A phenylalanine in a loop near the target's C terminus was the landmark of this site, with binder residues from a loop, a strand and a helix gathered around its ring. Beside it lay a sheet rich in acidic and aromatic side chains. The target was a Regulator of ribonuclease activity B domain-containing protein, and the binder was an 84-residue minibinder.

Target sequence: MGQFPDDETGDALNQFQENGFDLSKPMEVDFFVAVPSKSSGEYVAVKAEEAGFSVSVEQDVETGEWTCYCTKKILPEYSEIVKLEKQLDKMAGLYGGYADGFGSFGNS

Starting binder sequence: SLKRVVLRRIRVLDDRGRLIGEVLIAITVAPNRPPRVLQANNPPPEHIRRAMPAMERHAGRAAAAYERTAARREARRLYGPDAQ

Backbone model:
């Protein structure tokens, strides 16, 4: 049983392992970018697509909050997750947004 | 039948709006089951209390978004750049 660094990304990868995901194989990871408006999300989407993500801008029907879902198939190594989250957070900051998590269906 | 795991960072603000911490949660979503929420870091109890409404909201969002997220994944598999 491998251990990741004792930080937020390490804790997240431990949760993937505990839920039966195989971290030795590529998986699609959806990164979440919170944005203040539809147009902000569309600006983030352009930059994220240029960086190789598949992107969907969606609004939560209950809260009205906008999220830019940025998806990439990666080997989910600690350093790769940290790199991509920082990259998306920097992009989002240009338009008043921020990275606030990620999710996956795992390898299947 | 696919399980989805969602990790969210919840920014904890004080009464003046200053960032004082973060709560990391893991939300497990599966069809026909309520979402399950686990705190994935060990923040102070006060930060957990302040984050509780957001934790509940994110669990609901993850459950409500499951079908759309699954459909986007299927579309990428069938018609995306890596298809065929």
């Amino acid at each position: 049983m491998g251990q990741f660094p004792d930080d937020e990304t390490g804790d997240a990868l431990n949760q993937f392992q505990e839920n039966g995901f195989d971290l030795s194989k590529p998986m699609e990871v959806d990164f979440f970018v919170a944005v203040p408006s539809k147009s902000s999300g569309e600006y983030v989407a352009v930059k994220a697509e240029e960086a190789g993500f598949s992107v969907s801008v969606e609004q939560d029907v209950e809260t009205g909050e906008w999220t830019c879902y940025c998806t990439k198939k990666i080997l989910p190594e600690y350093s790769e997750i940290v790199k991509l989250e920082k990259q998306l957070d920097k992009m989002a900051g240009l338009y008043g947004g921020y990275a606030d998590g990620f999710g996956s269906f795992g390898n299947s | 039948s696919l399980k989805r795991v969602v990790l969210r960072r919840i920014r904890v603000l004080d009464d003046r709006g200053r960032l004082i911490g973060e709560v990391l949660i893991a939300i497990t979503v599966a069809p026909n089951r309520p979402p399950r929420v686990l705190q994935a870091n060990n923040p102070p109890p006060e930060h957990i209390r302040r984050a509780m409404p957001a934790m509940e909201r994110h669990a609901g969002r993850a459950a409500a978004a499951y079908e759309r997220t699954a459909a986007r994944r299927e579309a990428r598999r069938l018609y995306g750049p890596d298809a065929q």

All structures were computed, and every binding outcome was a prediction drawn from them rather than a measurement. Each design made one swap in the incumbent, the best binder up to that point.

## Design 1: p.Arg8Lys

Introducing p.Arg8Lys into the binder sharply decreased its predicted affinity. In the first strand, Arg8 had rested against target Phe32 and formed a salt bridge with target Asp100. The lysine variant could not be placed reliably, suggesting that positive charge alone did not replace arginine in this setting. The start remained the incumbent.

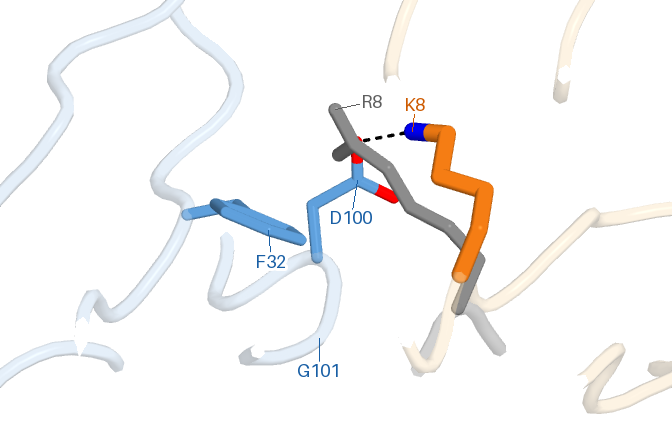
The p.Arg8Lys swap, with the old side chain in gray, the new one in orange, and target Phe32, Asp100 and Gly101 in blue. Each close-up shows one of several predicted models, with close polar atoms joined by dashes; some don't hold up in repeat predictions, and the text doesn't count them.

## Design 2: p.Arg9His

For p.Arg9His, the model indicated essentially unaltered binding. First-strand Arg9 had formed a salt bridge with target Glu8. Histidine instead hydrogen-bonded to target Glu8 and Glu85 and paired its backbone with target Asp100. These bonds may have offset the lost ion pair, but the swap was not kept.

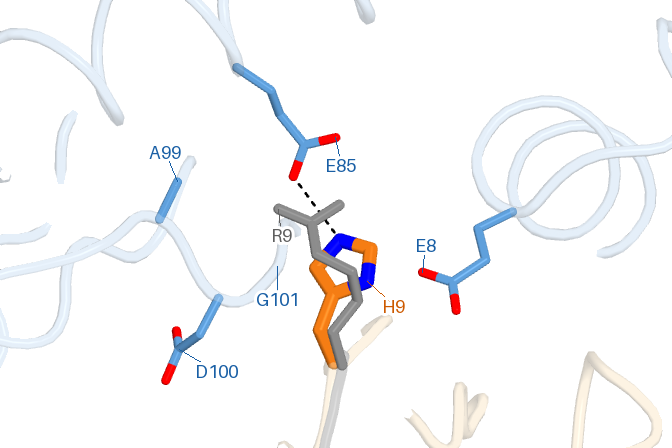
The p.Arg9His swap beside target Glu8, Glu85 and Asp100.

## Design 3: p.Arg68Tyr

Engineered into the incumbent, p.Arg68Tyr greatly loosened predicted binding. Arg68, on the binder's helix, had made a salt bridge with target Glu58, which a neutral tyrosine could not reproduce. That loss may explain why no dependable complex emerged. Arginine stayed.

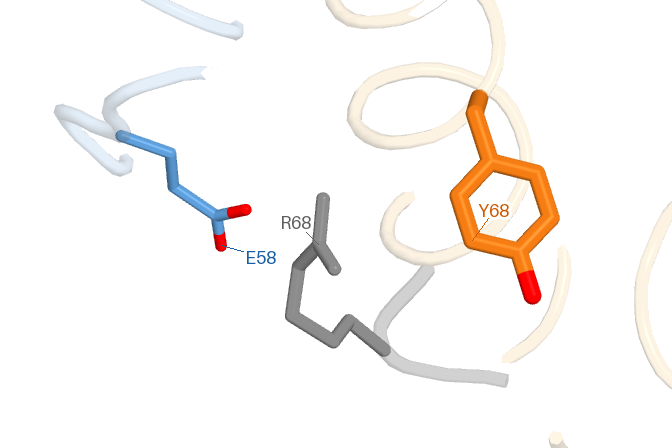
The p.Arg68Tyr variant laid onto the earlier pose, near target Glu58.

## Design 4: p.Thr28Asp

The p.Thr28Asp variant was predicted to bind far more weakly than the incumbent. Thr28, in the second strand, had only grazed target Asn19, yet the variant had no clear binding position. So slight a contact did not explain the result. The swap was dropped.

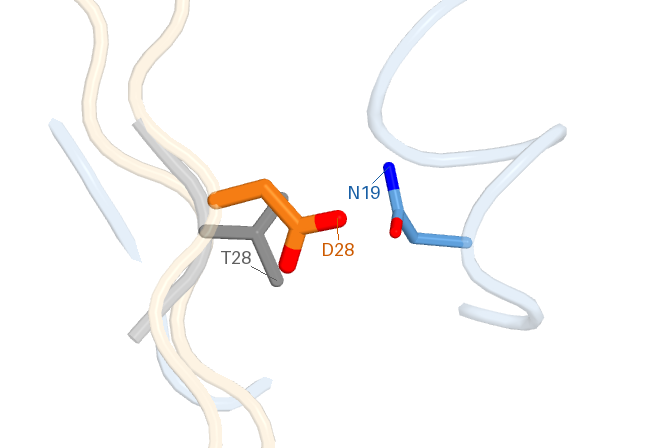
The p.Thr28Asp swap beside target Asn19.

## Design 5: p.Arg72Asn

Introducing p.Arg72Asn greatly decreased computed affinity. From the binder's helix, Arg72 had lain against target Ser56 and Tyr69 and formed an ion pair with target Glu58. Short, neutral asparagine probably lacked both the reach and the charge, and the variant's placement was uncertain. The incumbent stood.

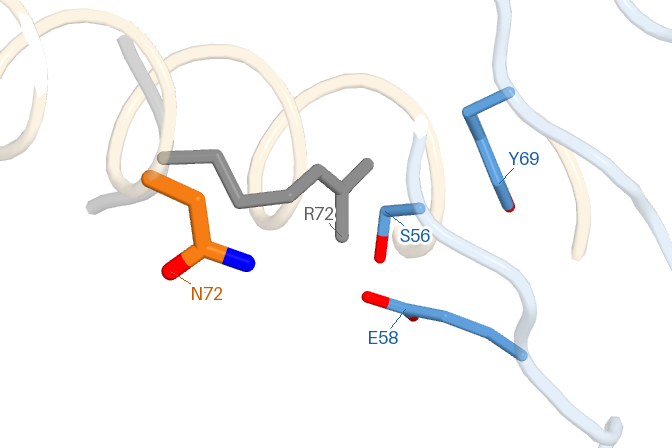
The p.Arg72Asn variant laid onto the earlier pose, with target Ser56, Glu58 and Tyr69.

## Design 6: p.Thr28Leu

The model returned severely impaired binding for p.Thr28Leu. Threonine's faint contact with target Asn19 again offered no explanation, and no reliable complex was found. With both an acidic and a hydrophobic replacement faring badly, the β-branched threonine may have been supporting the binder's own strand. It was retained.

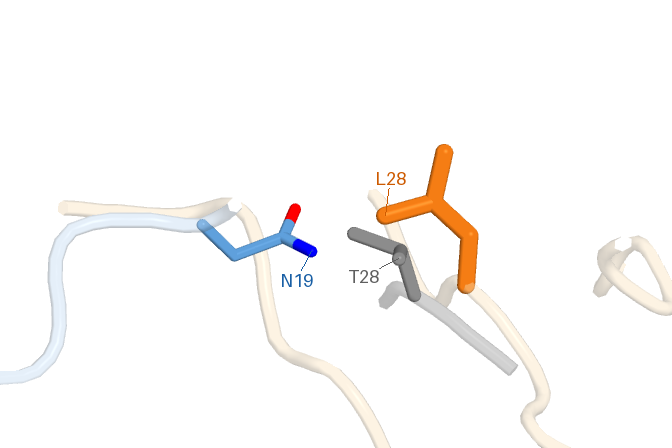
The p.Thr28Leu swap beside target Asn19.

## Design 7: p.Val6Glu

Built into the incumbent, p.Val6Glu tightened predicted binding. Glutamate lay against target Phe32 from the first strand, as valine had, while binder Arg61 lost a hydrogen bond to target Thr67. Glutamate's methylene groups can cover an aromatic ring, but the contacts did not account for the gain. This design became the incumbent.

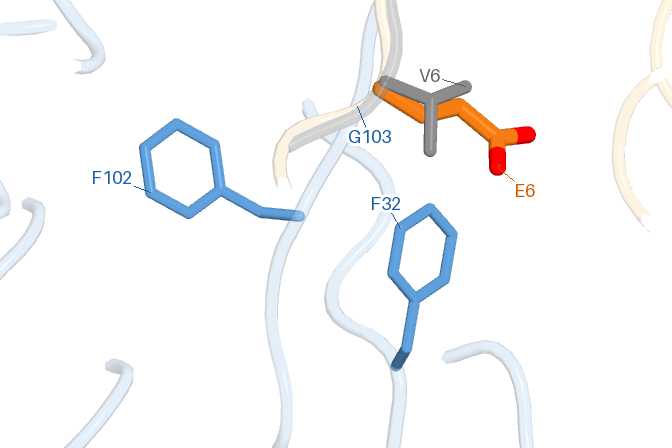
The p.Val6Glu swap with target Phe32, Phe102 and Gly103.

## Design 8: p.Arg77Asp

Modelled binding of the p.Arg77Asp variant was on par with the incumbent's. Arg77, in the binder's helix, had hydrogen-bonded to the backbone of target Ser108, whereas aspartate made no lasting contact. That bond appeared dispensable.

Elsewhere, binder Leu7 shifted from target Gln15 and Phe16 to Glu8 and Phe102, binder Arg9 settled against target Asp100, and binder Lys3 lost its hydrogen bond to target Asn19. The swap was not carried forward.

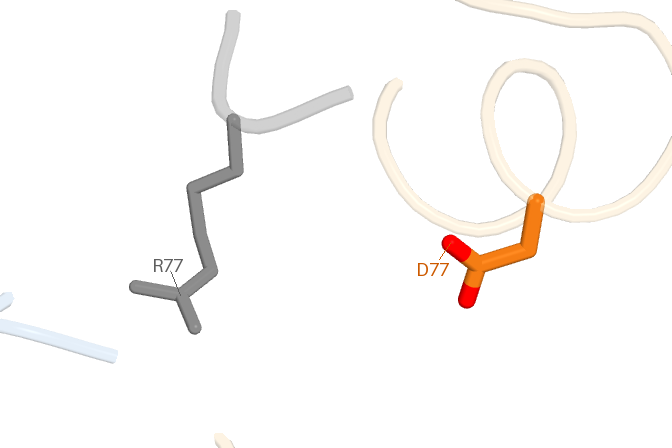
The p.Arg77Asp swap, with the old binder laid onto the new pose and no target residue near enough to draw.

## Design 9: p.Arg9Asp

Introducing p.Arg9Asp steeply decreased predicted affinity. In this incumbent, Arg9 had a salt bridge to target Glu85 and a backbone hydrogen bond to target Asp100. Aspartate probably met repulsion among these acids, unlike the histidine tried earlier, and the variant could not be positioned with confidence. Arginine remained.

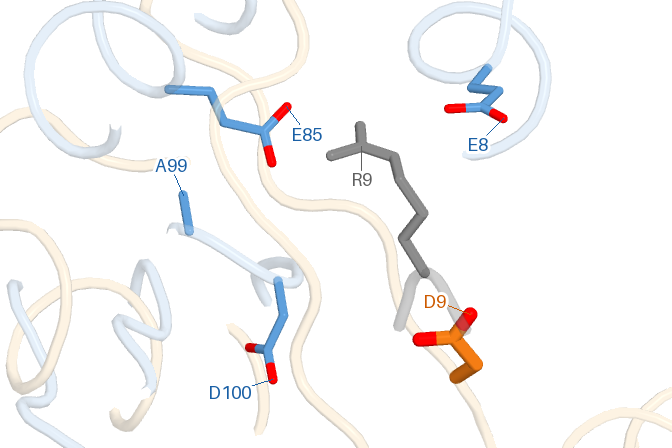
The p.Arg9Asp variant laid onto the earlier pose, near target Glu8, Glu85 and Asp100.

## Design 10: p.Leu38Asn

For p.Leu38Asn, the model gave heavily impaired binding. Third-strand Leu38 had merely brushed target Gln15, too little to explain why the variant lacked a well-defined complex. A polar side chain may have disturbed the binder's own packing. The swap was set aside.

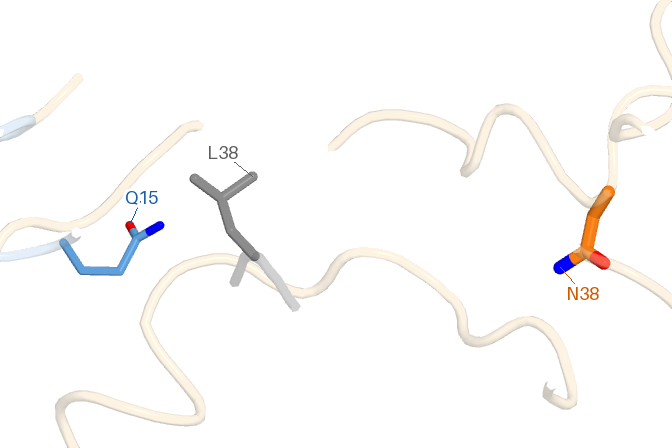
The p.Leu38Asn variant laid onto the earlier pose, near target Gln15.

## Design 11: p.Arg73Glu

Placed in the incumbent, p.Arg73Glu preserved predicted binding. Arg73, in the binder's helix, had touched target Phe105 and hydrogen-bonded to the backbone of target Ser108, which glutamate scarcely reached. Binder Lys3, Leu7 and Arg9 rearranged as in design 8. Even charge reversal seemed tolerable here, though it was not adopted.

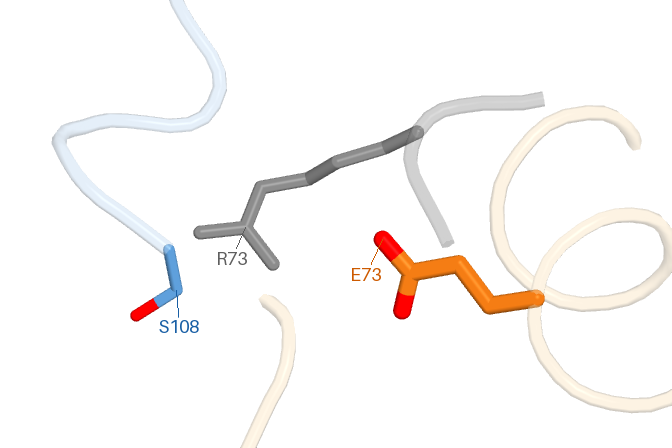
The p.Arg73Glu swap near target Ser108, with the old binder laid onto the new pose.

## Design 12: p.Arg73Leu

The p.Arg73Leu variant was expected to bind about as well as the incumbent. Leucine gave up arginine's contacts with target Phe105 and Ser108 and found no steady partner, while the same shifts recurred elsewhere. Together, the two swaps suggested that binder position 73 contributed little. The incumbent was unchanged.

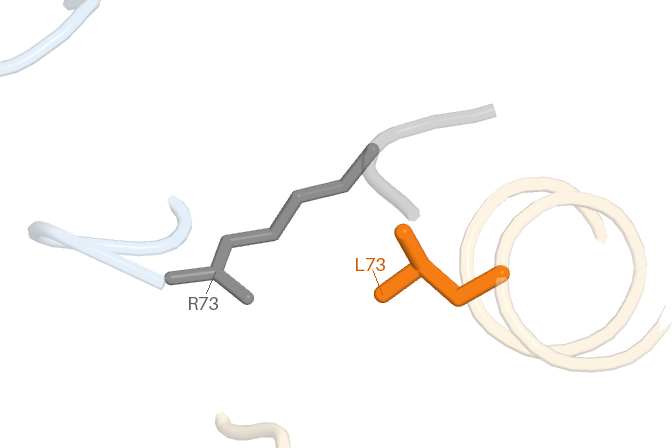
The p.Arg73Leu swap, with the old binder laid onto the new pose and no target residue within drawing range.

## Design 13: p.Thr69Glu

Introducing p.Thr69Glu into the binder's helix increased its predicted affinity. Both side chains lay against target Phe105. Binder Arg4 gained contact with target Gly103, while binder Lys3 and Leu7 changed as in design 8. Those last two changes had also accompanied neutral swaps, so they were unlikely to explain the gain alone. The longer glutamate may have fitted the ring better. It joined Glu6 in the new incumbent.

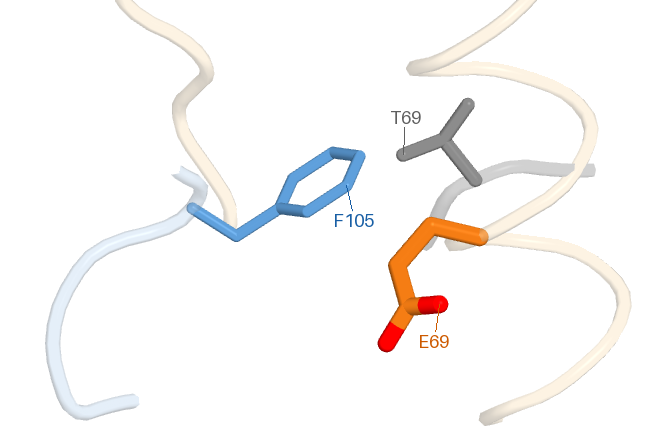
The p.Thr69Glu swap beside target Phe105, with the old binder laid onto the new pose.

## Design 14: p.Ala65Val

The model showed roughly unaltered binding for p.Ala65Val. On the binder's helix, valine made fuller contact with target Phe105 than alanine had. However, binder Arg4 left target Gly103, and binder Arg57 lost its salt bridge to target Glu65. Gains and losses may have cancelled, and alanine stayed.

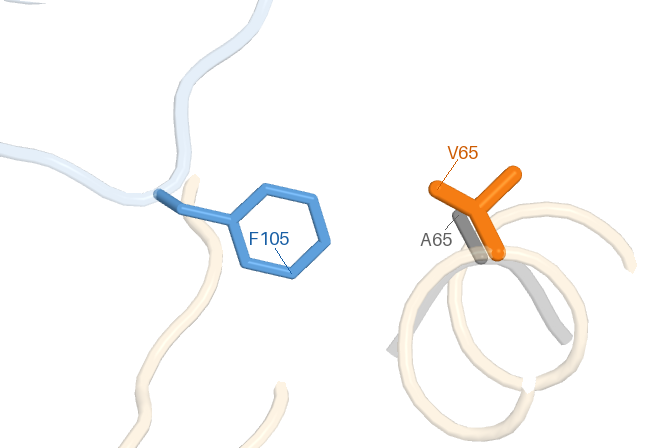
The p.Ala65Val swap beside target Phe105.

## Design 15: p.Leu24Val

Engineered into the incumbent, p.Leu24Val tightened modelled binding. This second-strand position touched target Glu8 before and after. Binder Val5 gained contact with target Gln15, binder Ala40 reached target Glu8, and binder Arg9 hydrogen-bonded to target Thr9, although binder Arg8 lost its salt bridge to target Asp100. Smaller and well suited to strands, valine may have let the sheet settle against the target's helix. This design became the incumbent.

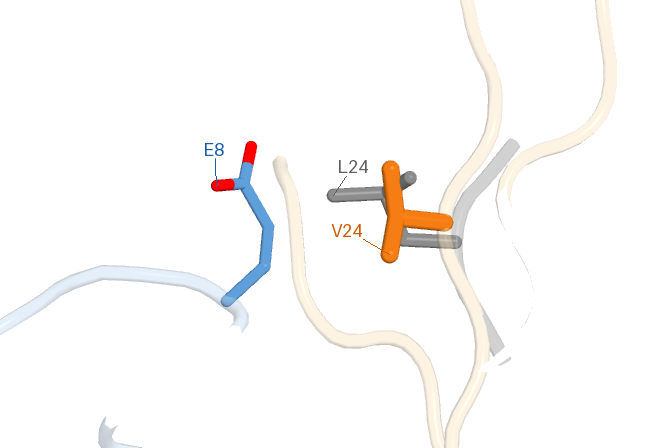
The p.Leu24Val swap beside target Glu8.

## Design 16: p.Arg8Gln

Predicted binding of the p.Arg8Gln variant was level with the incumbent's. Glutamine kept the contact with target Phe32, while binder Arg57 and Arg61 lost salt bridges to target Glu65. Binder Arg8 no longer paired with target Asp100, perhaps making it easier to replace than in design 1. Glutamine also shares arginine's flat end group, which lysine lacks, but the differing backgrounds left the cause open. Arginine was kept.

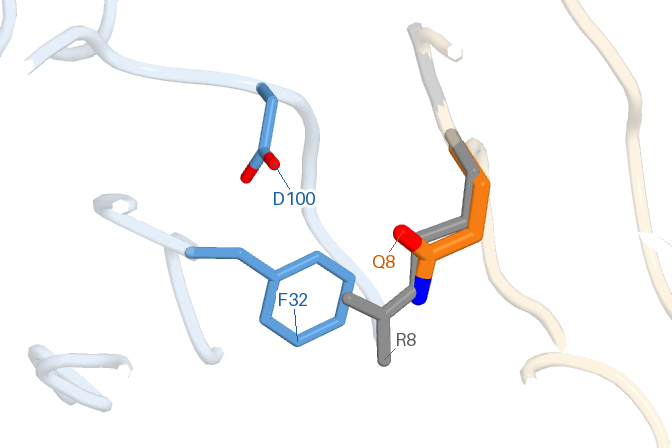
The p.Arg8Gln swap with target Phe32 and Asp100.

## Design 17: p.Ala40Leu

Introducing p.Ala40Leu left computed affinity about unchanged. In this binder loop, leucine kept alanine's contact with target Glu8 and added target Asp11. Target Glu8 lost its salbridge partner, binder Arg9, but also no longer sat near the like charge of binder Glu22. The trade appeared even, and the incumbent stood.

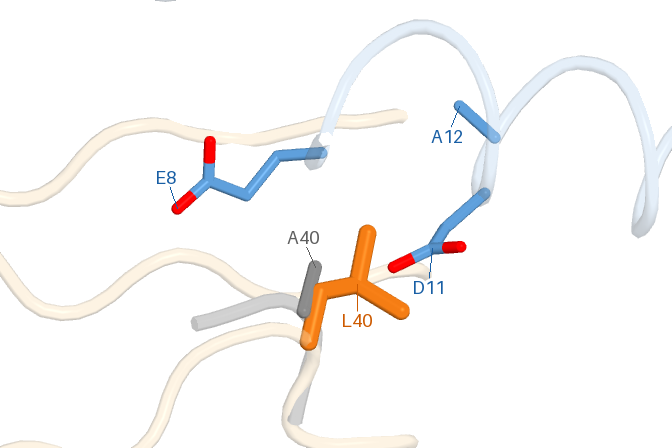
The p.Ala40Leu swap with target Glu8, Asp11 and Ala12.

## What the predictions favored

The best binder overall was design 15, which combined p.Val6Glu, p.Leu24Val and p.Thr69Glu. It was predicted to bind far better than the start, with a confidently modelled interface.

Final binder sequence: SLKRVELRRIRVLDDRGRLIGEVVIAITVAPNRPPRVLQANNPPPEHIRRAMPAMERHAGRAAAAYEREAARREARRLYGPDAQ

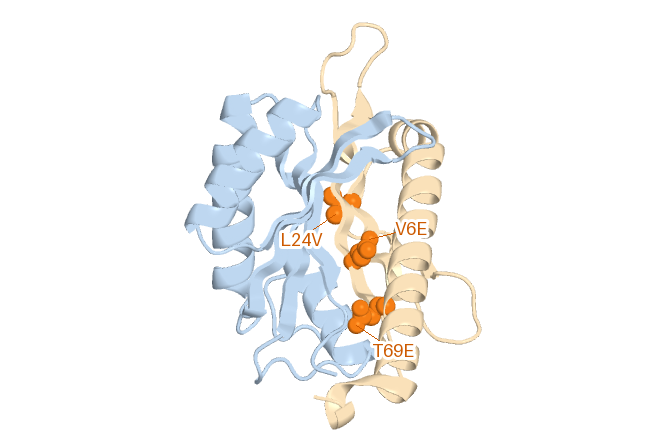
The whole final complex, with the target in pale blue, the binder in pale orange and the side chains changed from the start as orange spheres.

The predictions favored a first strand that paired its backbone with target Asp100, Phe102 and Ser104. Along it, hydrophobic Val5 and Leu7 met target Phe16, Phe21 and Phe102, while Glu6 and an arginine or glutamine at position 8 covered target Phe32. Elsewhere in the binder, glutamate at 69 suited target Phe105, and a compact valine at 24 was preferred beside target Glu8.

Arginines complemented the target's acids: binder Arg4 met Asp30, Arg9 met Glu8 and Glu85, and Arg57 and Arg61 met the Asp60 and Glu65 patch. Of these, only position 9 was varied, and it accepted histidine but not aspartate.

The predictions also argued against lysine at binder position 8 and against the replacements tried for binder Thr28, Leu38, Arg68 and Arg72, although those four were not among the final interface contacts. Swaps at binder positions 40, 65, 73 and 77 made little predicted difference, even when they added contact with the target.